# Side-chain edits in a minibinder against a Xanthomonadales nucleotidyltransferase domain protein

The target was a polymerase beta nucleotidyltransferase domain-containing protein from Xanthomonadales.

Target sequence: MSDVDSPAPGGVAAAHWQCMGAVLAQRVAVEEVCLYGSRARGTNRPNSDIDLCITASTLDFIGLARLGEALADLGLPWKIDLTLRRTRTPPITAQSAFSLAHQIARYAVPVFVRALER

Starting binder sequence: ESEFMRIINSRLKLMKEYPGLPDDLINFIRKAAEEVPPGEQSLVMKLKYVDDYEYPNDRLYDLIIYINGEEVETIRFRRSQLDKKQ

Predicted structure:
Amino acid sequence: MSDVDSPAPGGVAAAHWQCMGAVLAQRVAVEEVCLYGSRARGTNRPNSDIDLCITASTLDFIGLARLGEALADLGLPWKIDLTLRRTRTPPITAQSAFSLAHQIARYAVPVFVRALER
Amino acid sequence: ESEFMRIINSRLKLMKEYPGLPDDLINFIRKAAEEVPPGEQSLVMKLKYVDDYEYPNDRLYDLIIYINGEEVETIRFRRSQLDKKQ
């Protein structure tokens, strides 16, 4: 069973990542999802939120909110906070040491990557 | 109209279809996006689940909007507002 042998990023069991992954996979606009925040840094408490950065160039506000709702409906014991960005690489000064993009680049852990079609 | 502004306007158009969101905020976001210099373009939206003890069956969210790396506004809304299209 892959969930038994898989790593458990952020102290979250592989079975929970499988449930979240199924929800993420259903949204074709979602290109990549990374764990960031305290769970990615390893400084989290057991009840810390799960902070996910969604890379999706075509997802809008409503799509983001509906994804957040679908993840919340899984009934996991943690809140799941979503950050939506258009691309993985920030285009400009967002790479400063204090920016969200910098924190993601330094500590983020990939948890979902959509396979590209040729 | 720049590609950045087309994306902003498209997202704002969908927000206007949900009547629980104030028009003043939509106009503020549009104006802030228009002032982003050419070559600097970043719209980031962060969705956070908010603790709410009054209506626990109707989840409360904050949508936090960053333009060019700076937080410009927070929109608070409930799950039930996502199911409406006017």

Every structure and outcome here reflects a computed prediction of the interface, not a laboratory measurement.

## Candidate 1: R59V

With R59V, the complex was predicted to be more loosely bound than with the starting design, which remained the baseline. The edit replaced a long, positively charged side chain in a binder loop with a short hydrophobic one that cannot form salt bridges. Neither design could be placed reliably on the target, so any neighboring target residues were tentative.

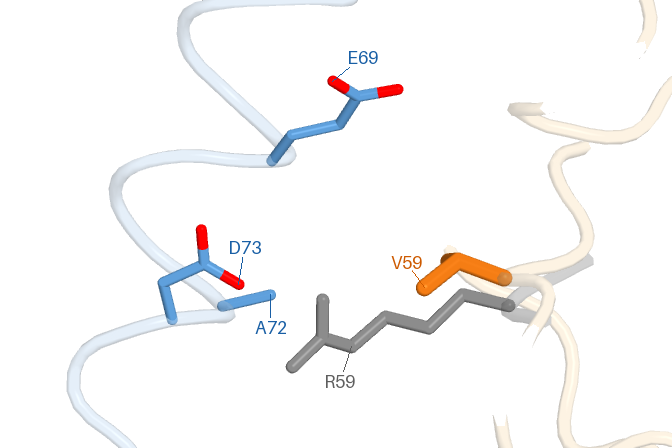
R59V with target E69, A72 and D73, showing the old side chain in gray, the new one in orange and target residues in blue. These views use one predicted model apiece and draw its polar contacts as dashes; only those that persist from model to model count as bonds in the text.

## Candidate 2: K46L

In the K46L variant, predicted recognition of the target was poorer. Leucine removed a positive charge from the binder's first strand and put a branched hydrocarbon in its place. That suggested some value in lysine's charge or flexibility, although the docking was too uncertain to identify a partner.

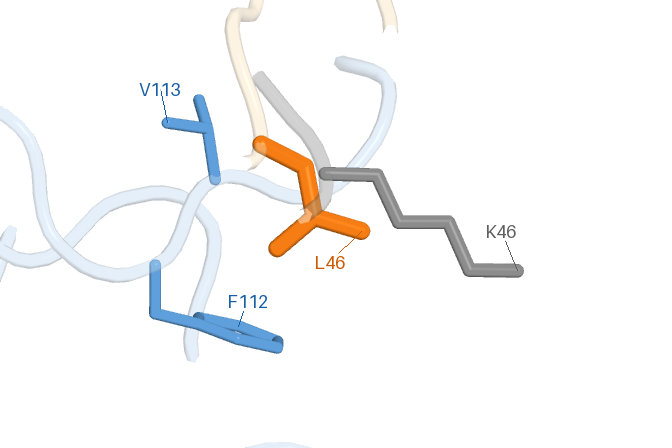
K46L with target F112 and V113, the old binder superimposed on the new pose.

## Candidate 3: V44S+K46Q

Here V44S+K46Q lowered predicted binding. Both edits fell in the first strand, where serine gave up valine's hydrophobic surface and strand preference, and glutamine kept position 46 polar but uncharged. With no dependable contacts before or after, their effects could not be separated.

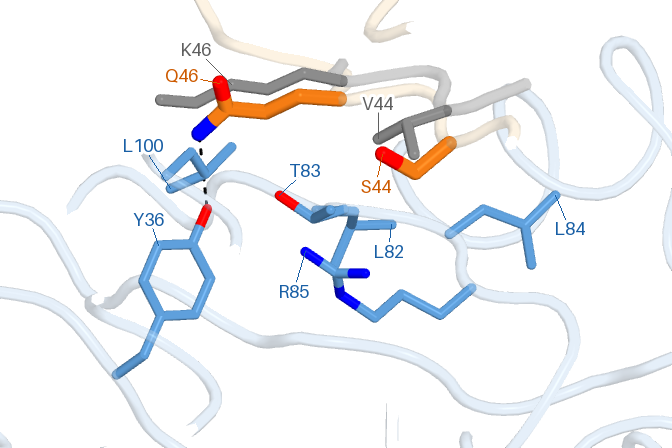
V44S+K46Q with target Y36, L82, T83, L84, R85 and L100.

## Candidate 4: M45V+L47I

With M45V+L47I, the modelled complex seemed more loosely bound than the baseline. Both first-strand positions stayed hydrophobic but became branched next to the backbone. Such residues generally suit a strand, yet that was not enough here, and the binder's placement remained unresolved.

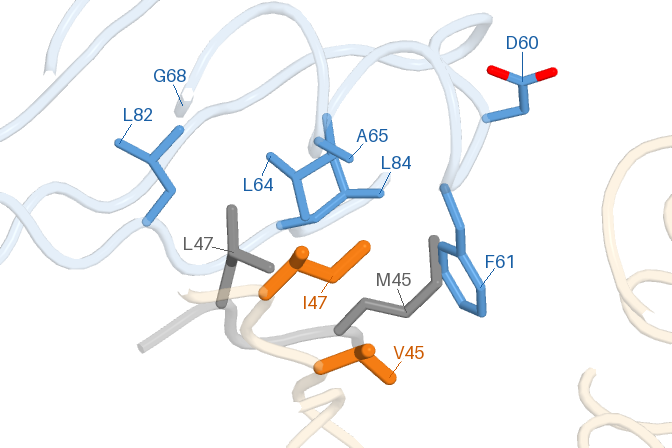
M45V+L47I among target residues including F61, L64, A65, L82 and L84.

## Candidate 5: L14Y+M45H

The L14Y+M45H variant was predicted to recognize the target less well. Tyrosine brought a bulky ring into the binder's first helix, while histidine replaced the strand's flexible methionine with a polar ring. Either could have disturbed hydrophobic packing, but there was no trustworthy interface against which to check.

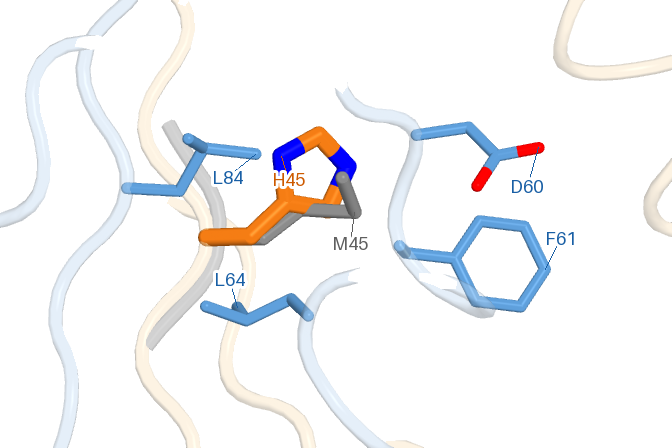
The M45H edit with target D60, F61, L64 and L84.

## Candidate 6: M45V

On its own, M45V kept predicted binding about steady. The pose stayed uncertain and the edit was not kept, but a smaller hydrophobic residue seemed tolerable at this strand position. By inference, L47I was the likelier liability in M45V+L47I, at least in that pairing.

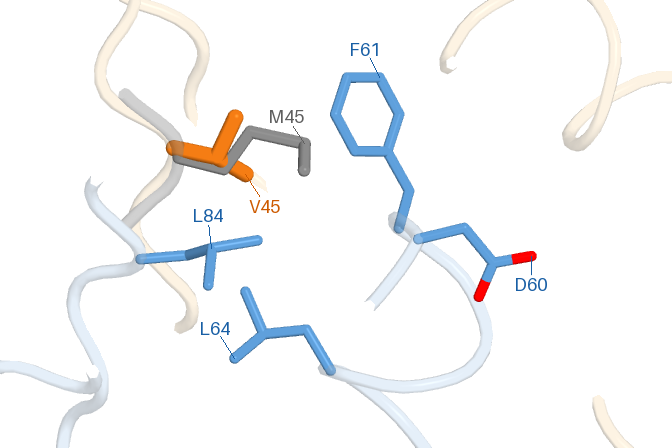
M45V with target D60, F61, L64 and L84.

## Candidate 7: L43K+L47K

With L43K+L47K, the computed association was looser than the baseline's. Two leucines in the first strand became lysines, adding charges that would be costly to bury in either the binder's core or an interface. The poorly defined complex could not show whether that was the cause.

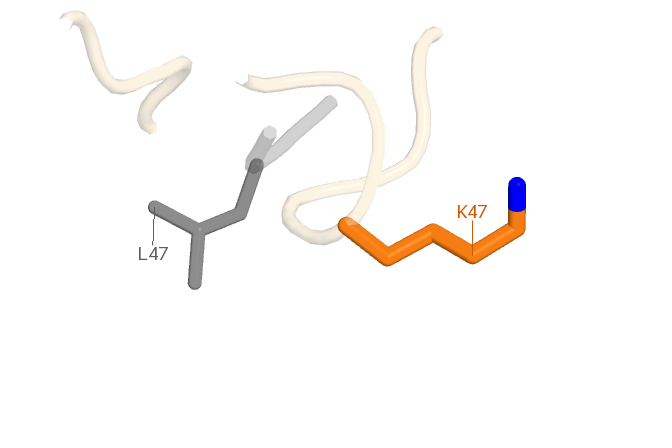
The L47K edit, with the old binder overlaid on the new pose and no target residue near enough to draw.

## Candidate 8: Y18W+L82W

In the Y18W+L82W variant, predicted recognition was essentially unchanged. Tryptophan enlarged one side chain in the binder's first helix and another in its third. The extra aromatic surface brought no clear net benefit and no settled pose, so the starting design stayed the baseline.

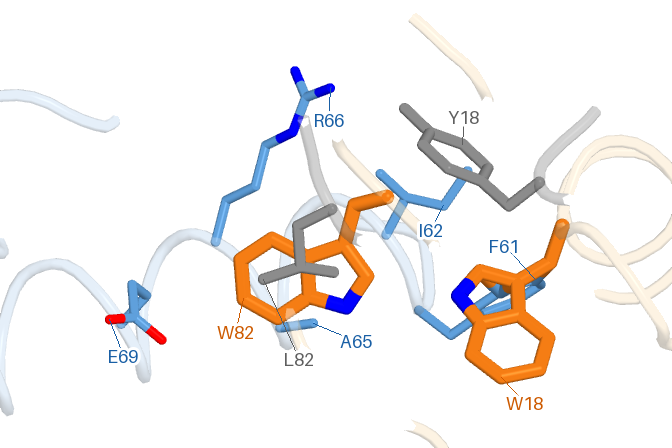
Y18W+L82W with target F61, I62, A65, R66 and E69.

## Candidate 9: M45I+K46Y

Here M45I+K46Y weakened modelled binding. Isoleucine kept strand position 45 hydrophobic, while tyrosine replaced the adjacent charge with an aromatic ring. The earlier single edits made the loss of lysine the stronger suspect, though no reliable contacts supported that reading.

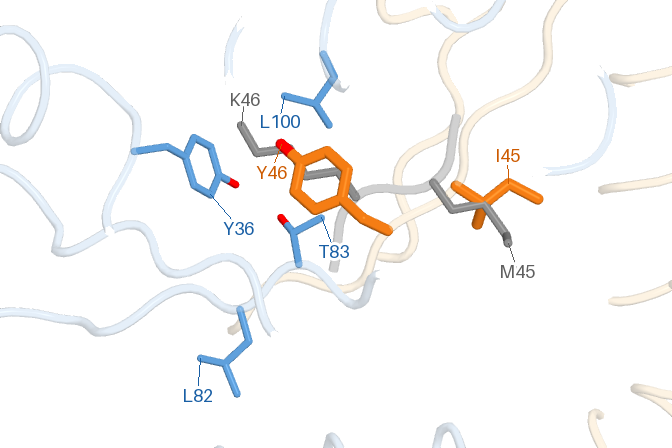
M45I+K46Y with target Y36, L82, T83 and L100, the old binder superimposed on the new pose.

## Candidate 10: R59Q+R79Y

With R59Q+R79Y, the complex was expected to hold together less tightly. The binder lost two arginines, one in a loop and one in the third helix. Both replacements could still form hydrogen bonds, but neither could make a salt bridge. Without a defined binding mode, lost charge was only a possible explanation.

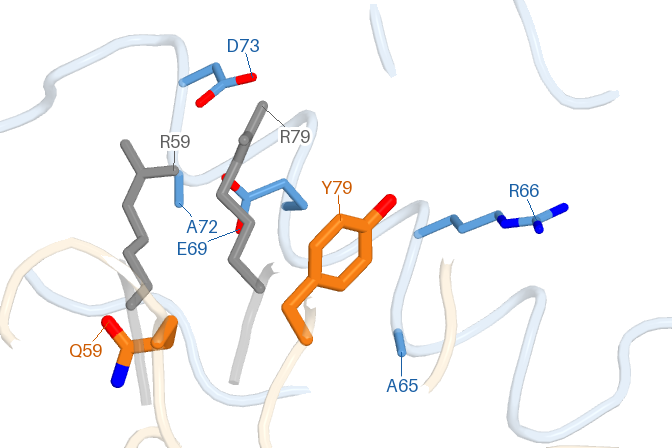
R59Q+R79Y with target A65, R66, E69, A72 and D73.

## Candidate 11: Q41F+L47E

In the Q41F+L47E variant, computed recognition was poorer. A polar loop residue became aromatic, and the first-strand leucine became acidic. Charges of both signs at binder position 47 had now accompanied a decline, consistent with a hydrophobic role, although each came with a second edit and an uncertain pose.

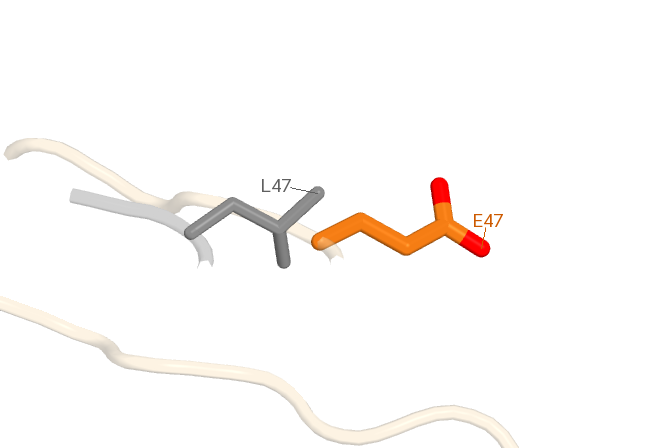
The L47E edit, with the old binder aligned to the new pose and no target residue within drawing distance.

## Candidate 12: D51E+F77D

Here D51E+F77D reduced predicted binding. The first edit lengthened an acidic loop residue by one carbon, and the second replaced a phenyl ring in the binder's third strand with a carboxylate. F77D was chemically the harsher change, but it was not tried alone and the contacts were too doubtful to settle the matter.

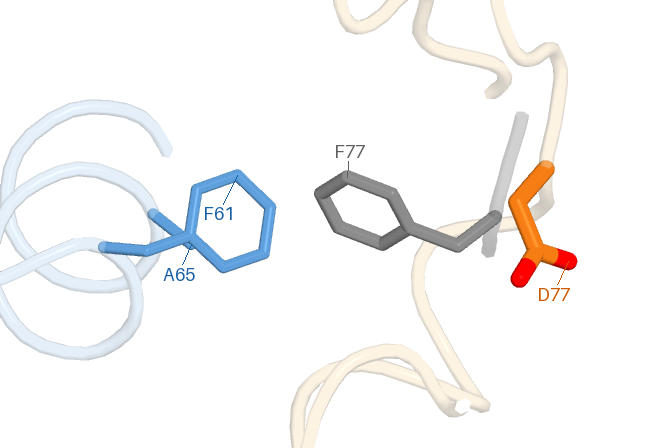
The F77D edit with target F61 and A65.

## Candidate 13: L21M+R59H

With L21M+R59H, the modelled complex appeared less tightly bound. Both edits lay in binder loops, where methionine preserved hydrophobicity and histidine gave up arginine's reach and most of its charge. The docking remained ambiguous, but all three replacements of R59 fitted a preference for arginine.

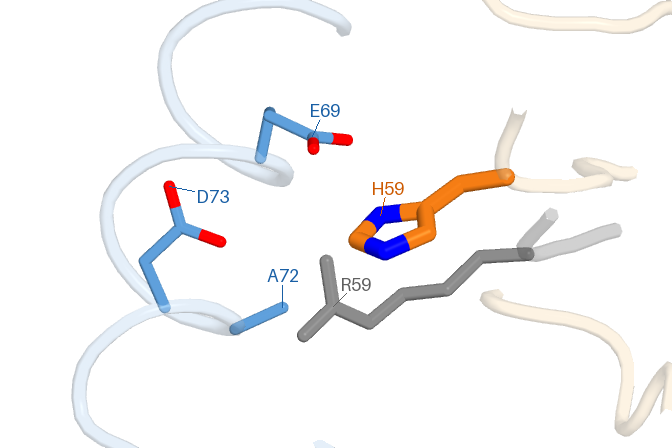
The R59H edit with target E69, A72 and D73.

## Candidate 14: M45W+K46L

The M45W+K46L variant showed poorer predicted recognition than the baseline. It set a large indole ring beside a first-strand edit that had already been unfavorable alone. Tryptophan did not rescue K46L, and with no secure pose its own fit could not be judged.

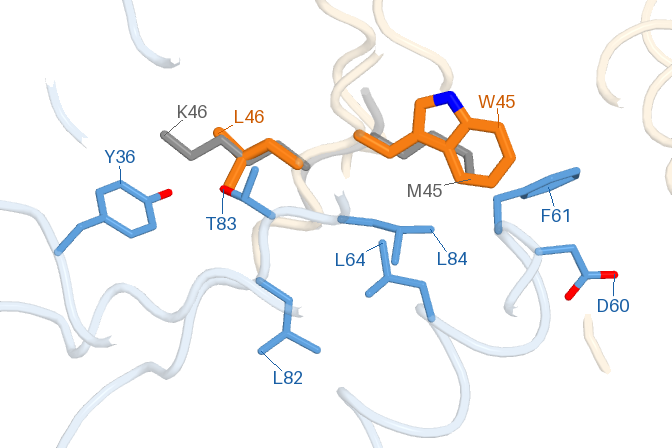
M45W+K46L among target residues including Y36, F61, L64, L82 and L84.

## Candidate 15: Q41Y+L47V

Here Q41Y+L47V lowered computed binding. Tyrosine added a ring to the loop before the first strand, and valine shortened the side chain at position 47. The interface again could not be defined, but the result fitted the idea that leucine's shape mattered as well as its hydrophobicity.

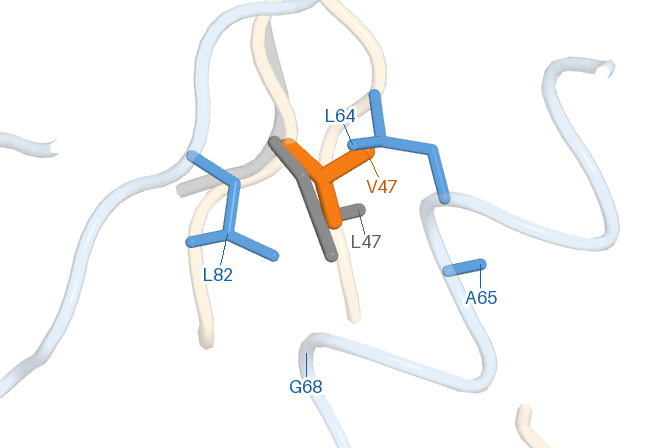
The L47V edit with target L64, A65, G68 and L82.

## Candidate 16: Y49Q

With Y49Q, the complex was predicted to be far more tightly bound, and this candidate became the baseline. The binder, which had no dependable placement with tyrosine at this first-strand position, now took up a defined pose. In it, Q49 only grazed target A72, K79 and D81.

Such slight contacts did not explain so large a gain. One plausible inference was that the rigid tyrosine ring had obstructed docking, whereas a slimmer, flexible amide could be accommodated beside the target's charged K79 and D81.

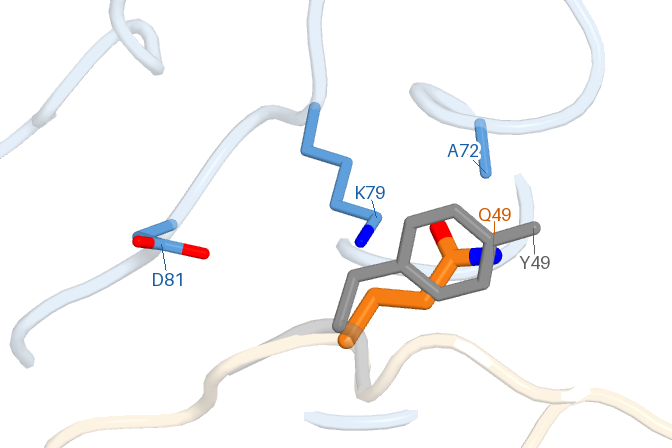
Y49Q with target A72, K79 and D81.

## Candidate 17: Q49D+L82M

In the Q49D+L82M variant, predicted recognition was far poorer than in the new baseline. Beforehand, binder Q49 had brushed target A72, K79 and D81, and binder L82 in the third helix had rested against target F61. Afterward, the binder could no longer be placed with confidence.

Aspartate may have been repelled by target D81 despite the nearby K79, and it is also a poor strand former. Methionine may instead have fitted the F61 ring less well. Neither edit was isolated, and the baseline kept Q49 and L82.

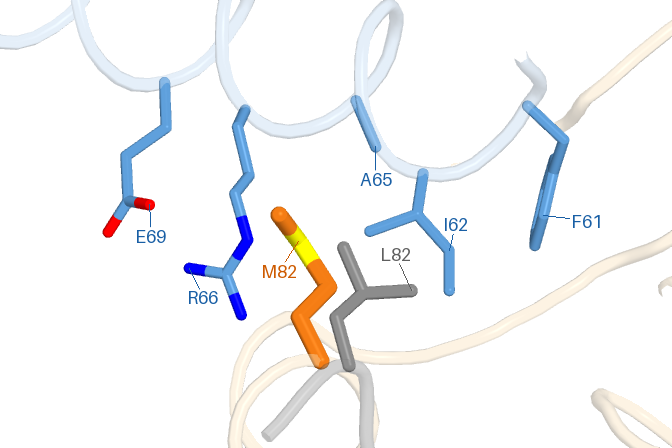
The binder's L82M edit with target F61, I62, A65, R66 and E69.

## Candidate 18: P19L+V44L

Here P19L+V44L raised predicted binding greatly, and both edits were carried forward alongside Y49Q. In the binder's first helix, P19 had made no consistent target contact, whereas L19 packed against target F61. In the first strand, V44 had only skimmed target T83, L84 and L100, whereas the longer L44 nestled against T83, R85, L100 and A101.

The packing around target F61 also rearranged, with binder L14 gaining contact while L21 and F77 lost it. Replacing proline may have let the helix present a different hydrophobic surface to the ring, and L44 may have filled space that valine could not reach. Both made new contacts, so neither could take sole credit.

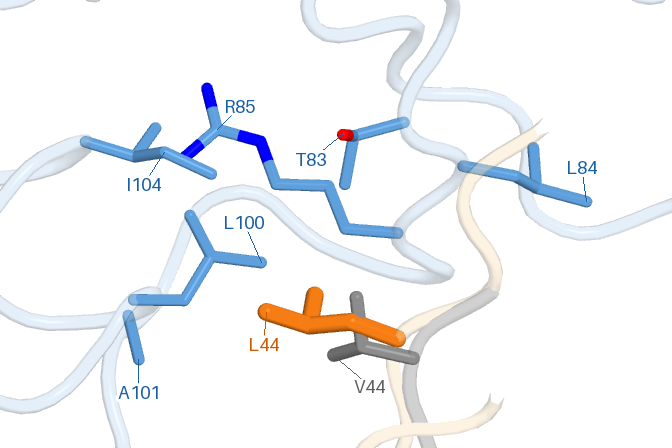
The V44L edit with target T83, L84, R85, L100, A101 and I104.

## P19L+V44L+Y49Q and what the target wants

The best design overall carried P19L+V44L+Y49Q. It had a confidently modelled interface and was predicted to bind far better than the start.

Final binder sequence: ESEFMRIINSRLKLMKEYLGLPDDLINFIRKAAEEVPPGEQSLLMKLKQVDDYEYPNDRLYDLIIYINGEEVETIRFRRSQLDKKQ

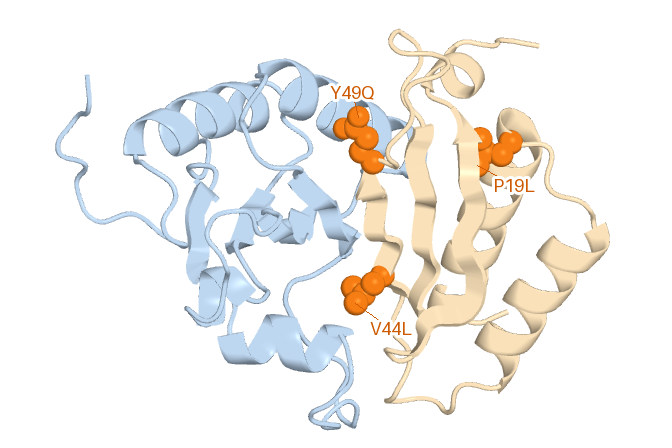
The whole final complex, with the target in pale blue, the binder in pale orange and side chains that differ from the start as orange spheres.

The predictions favored a binder strand paired with a target strand, with backbone hydrogen bonds from binder M45 to target L84 and from binder L47 to target L82. Hydrophobic side chains accompanied this pairing. Binder L44 reached target L100 and A101, M45 met F61, and L47 lay against L64 and A65. Valine was tolerated at 45, while every candidate that replaced L47 fared worse, though always with a second edit. At 49, glutamine was strongly preferred to tyrosine.

The models also favored a hydrophobic cluster around target F61, supplied by binder L14, M15, L19, M45, L63 and L82. Nearby, binder Y18 covered target I62 and binder F77 covered A65.

Complementary charges completed the interface. Binder R59 formed salt bridges with target E69 and D73, binder R79 with E69, binder K48 with D81, and binder D51 with K79. Binder K46 also lay against target D81, without a salt bridge. In hindsight, these acidic neighbors offered a plausible reason why every candidate lacking R59 or K46 had declined.

Overall, the predictions favored leucines at binder positions 19, 44 and 47, a moderately sized hydrophobic residue at 45, glutamine at 49, and long basic side chains at 46 and 59. They argued against removing those two charges or placing tyrosine at 49 and, on the weaker evidence of paired edits, against a charge at 47 or aspartate at 49 or 77.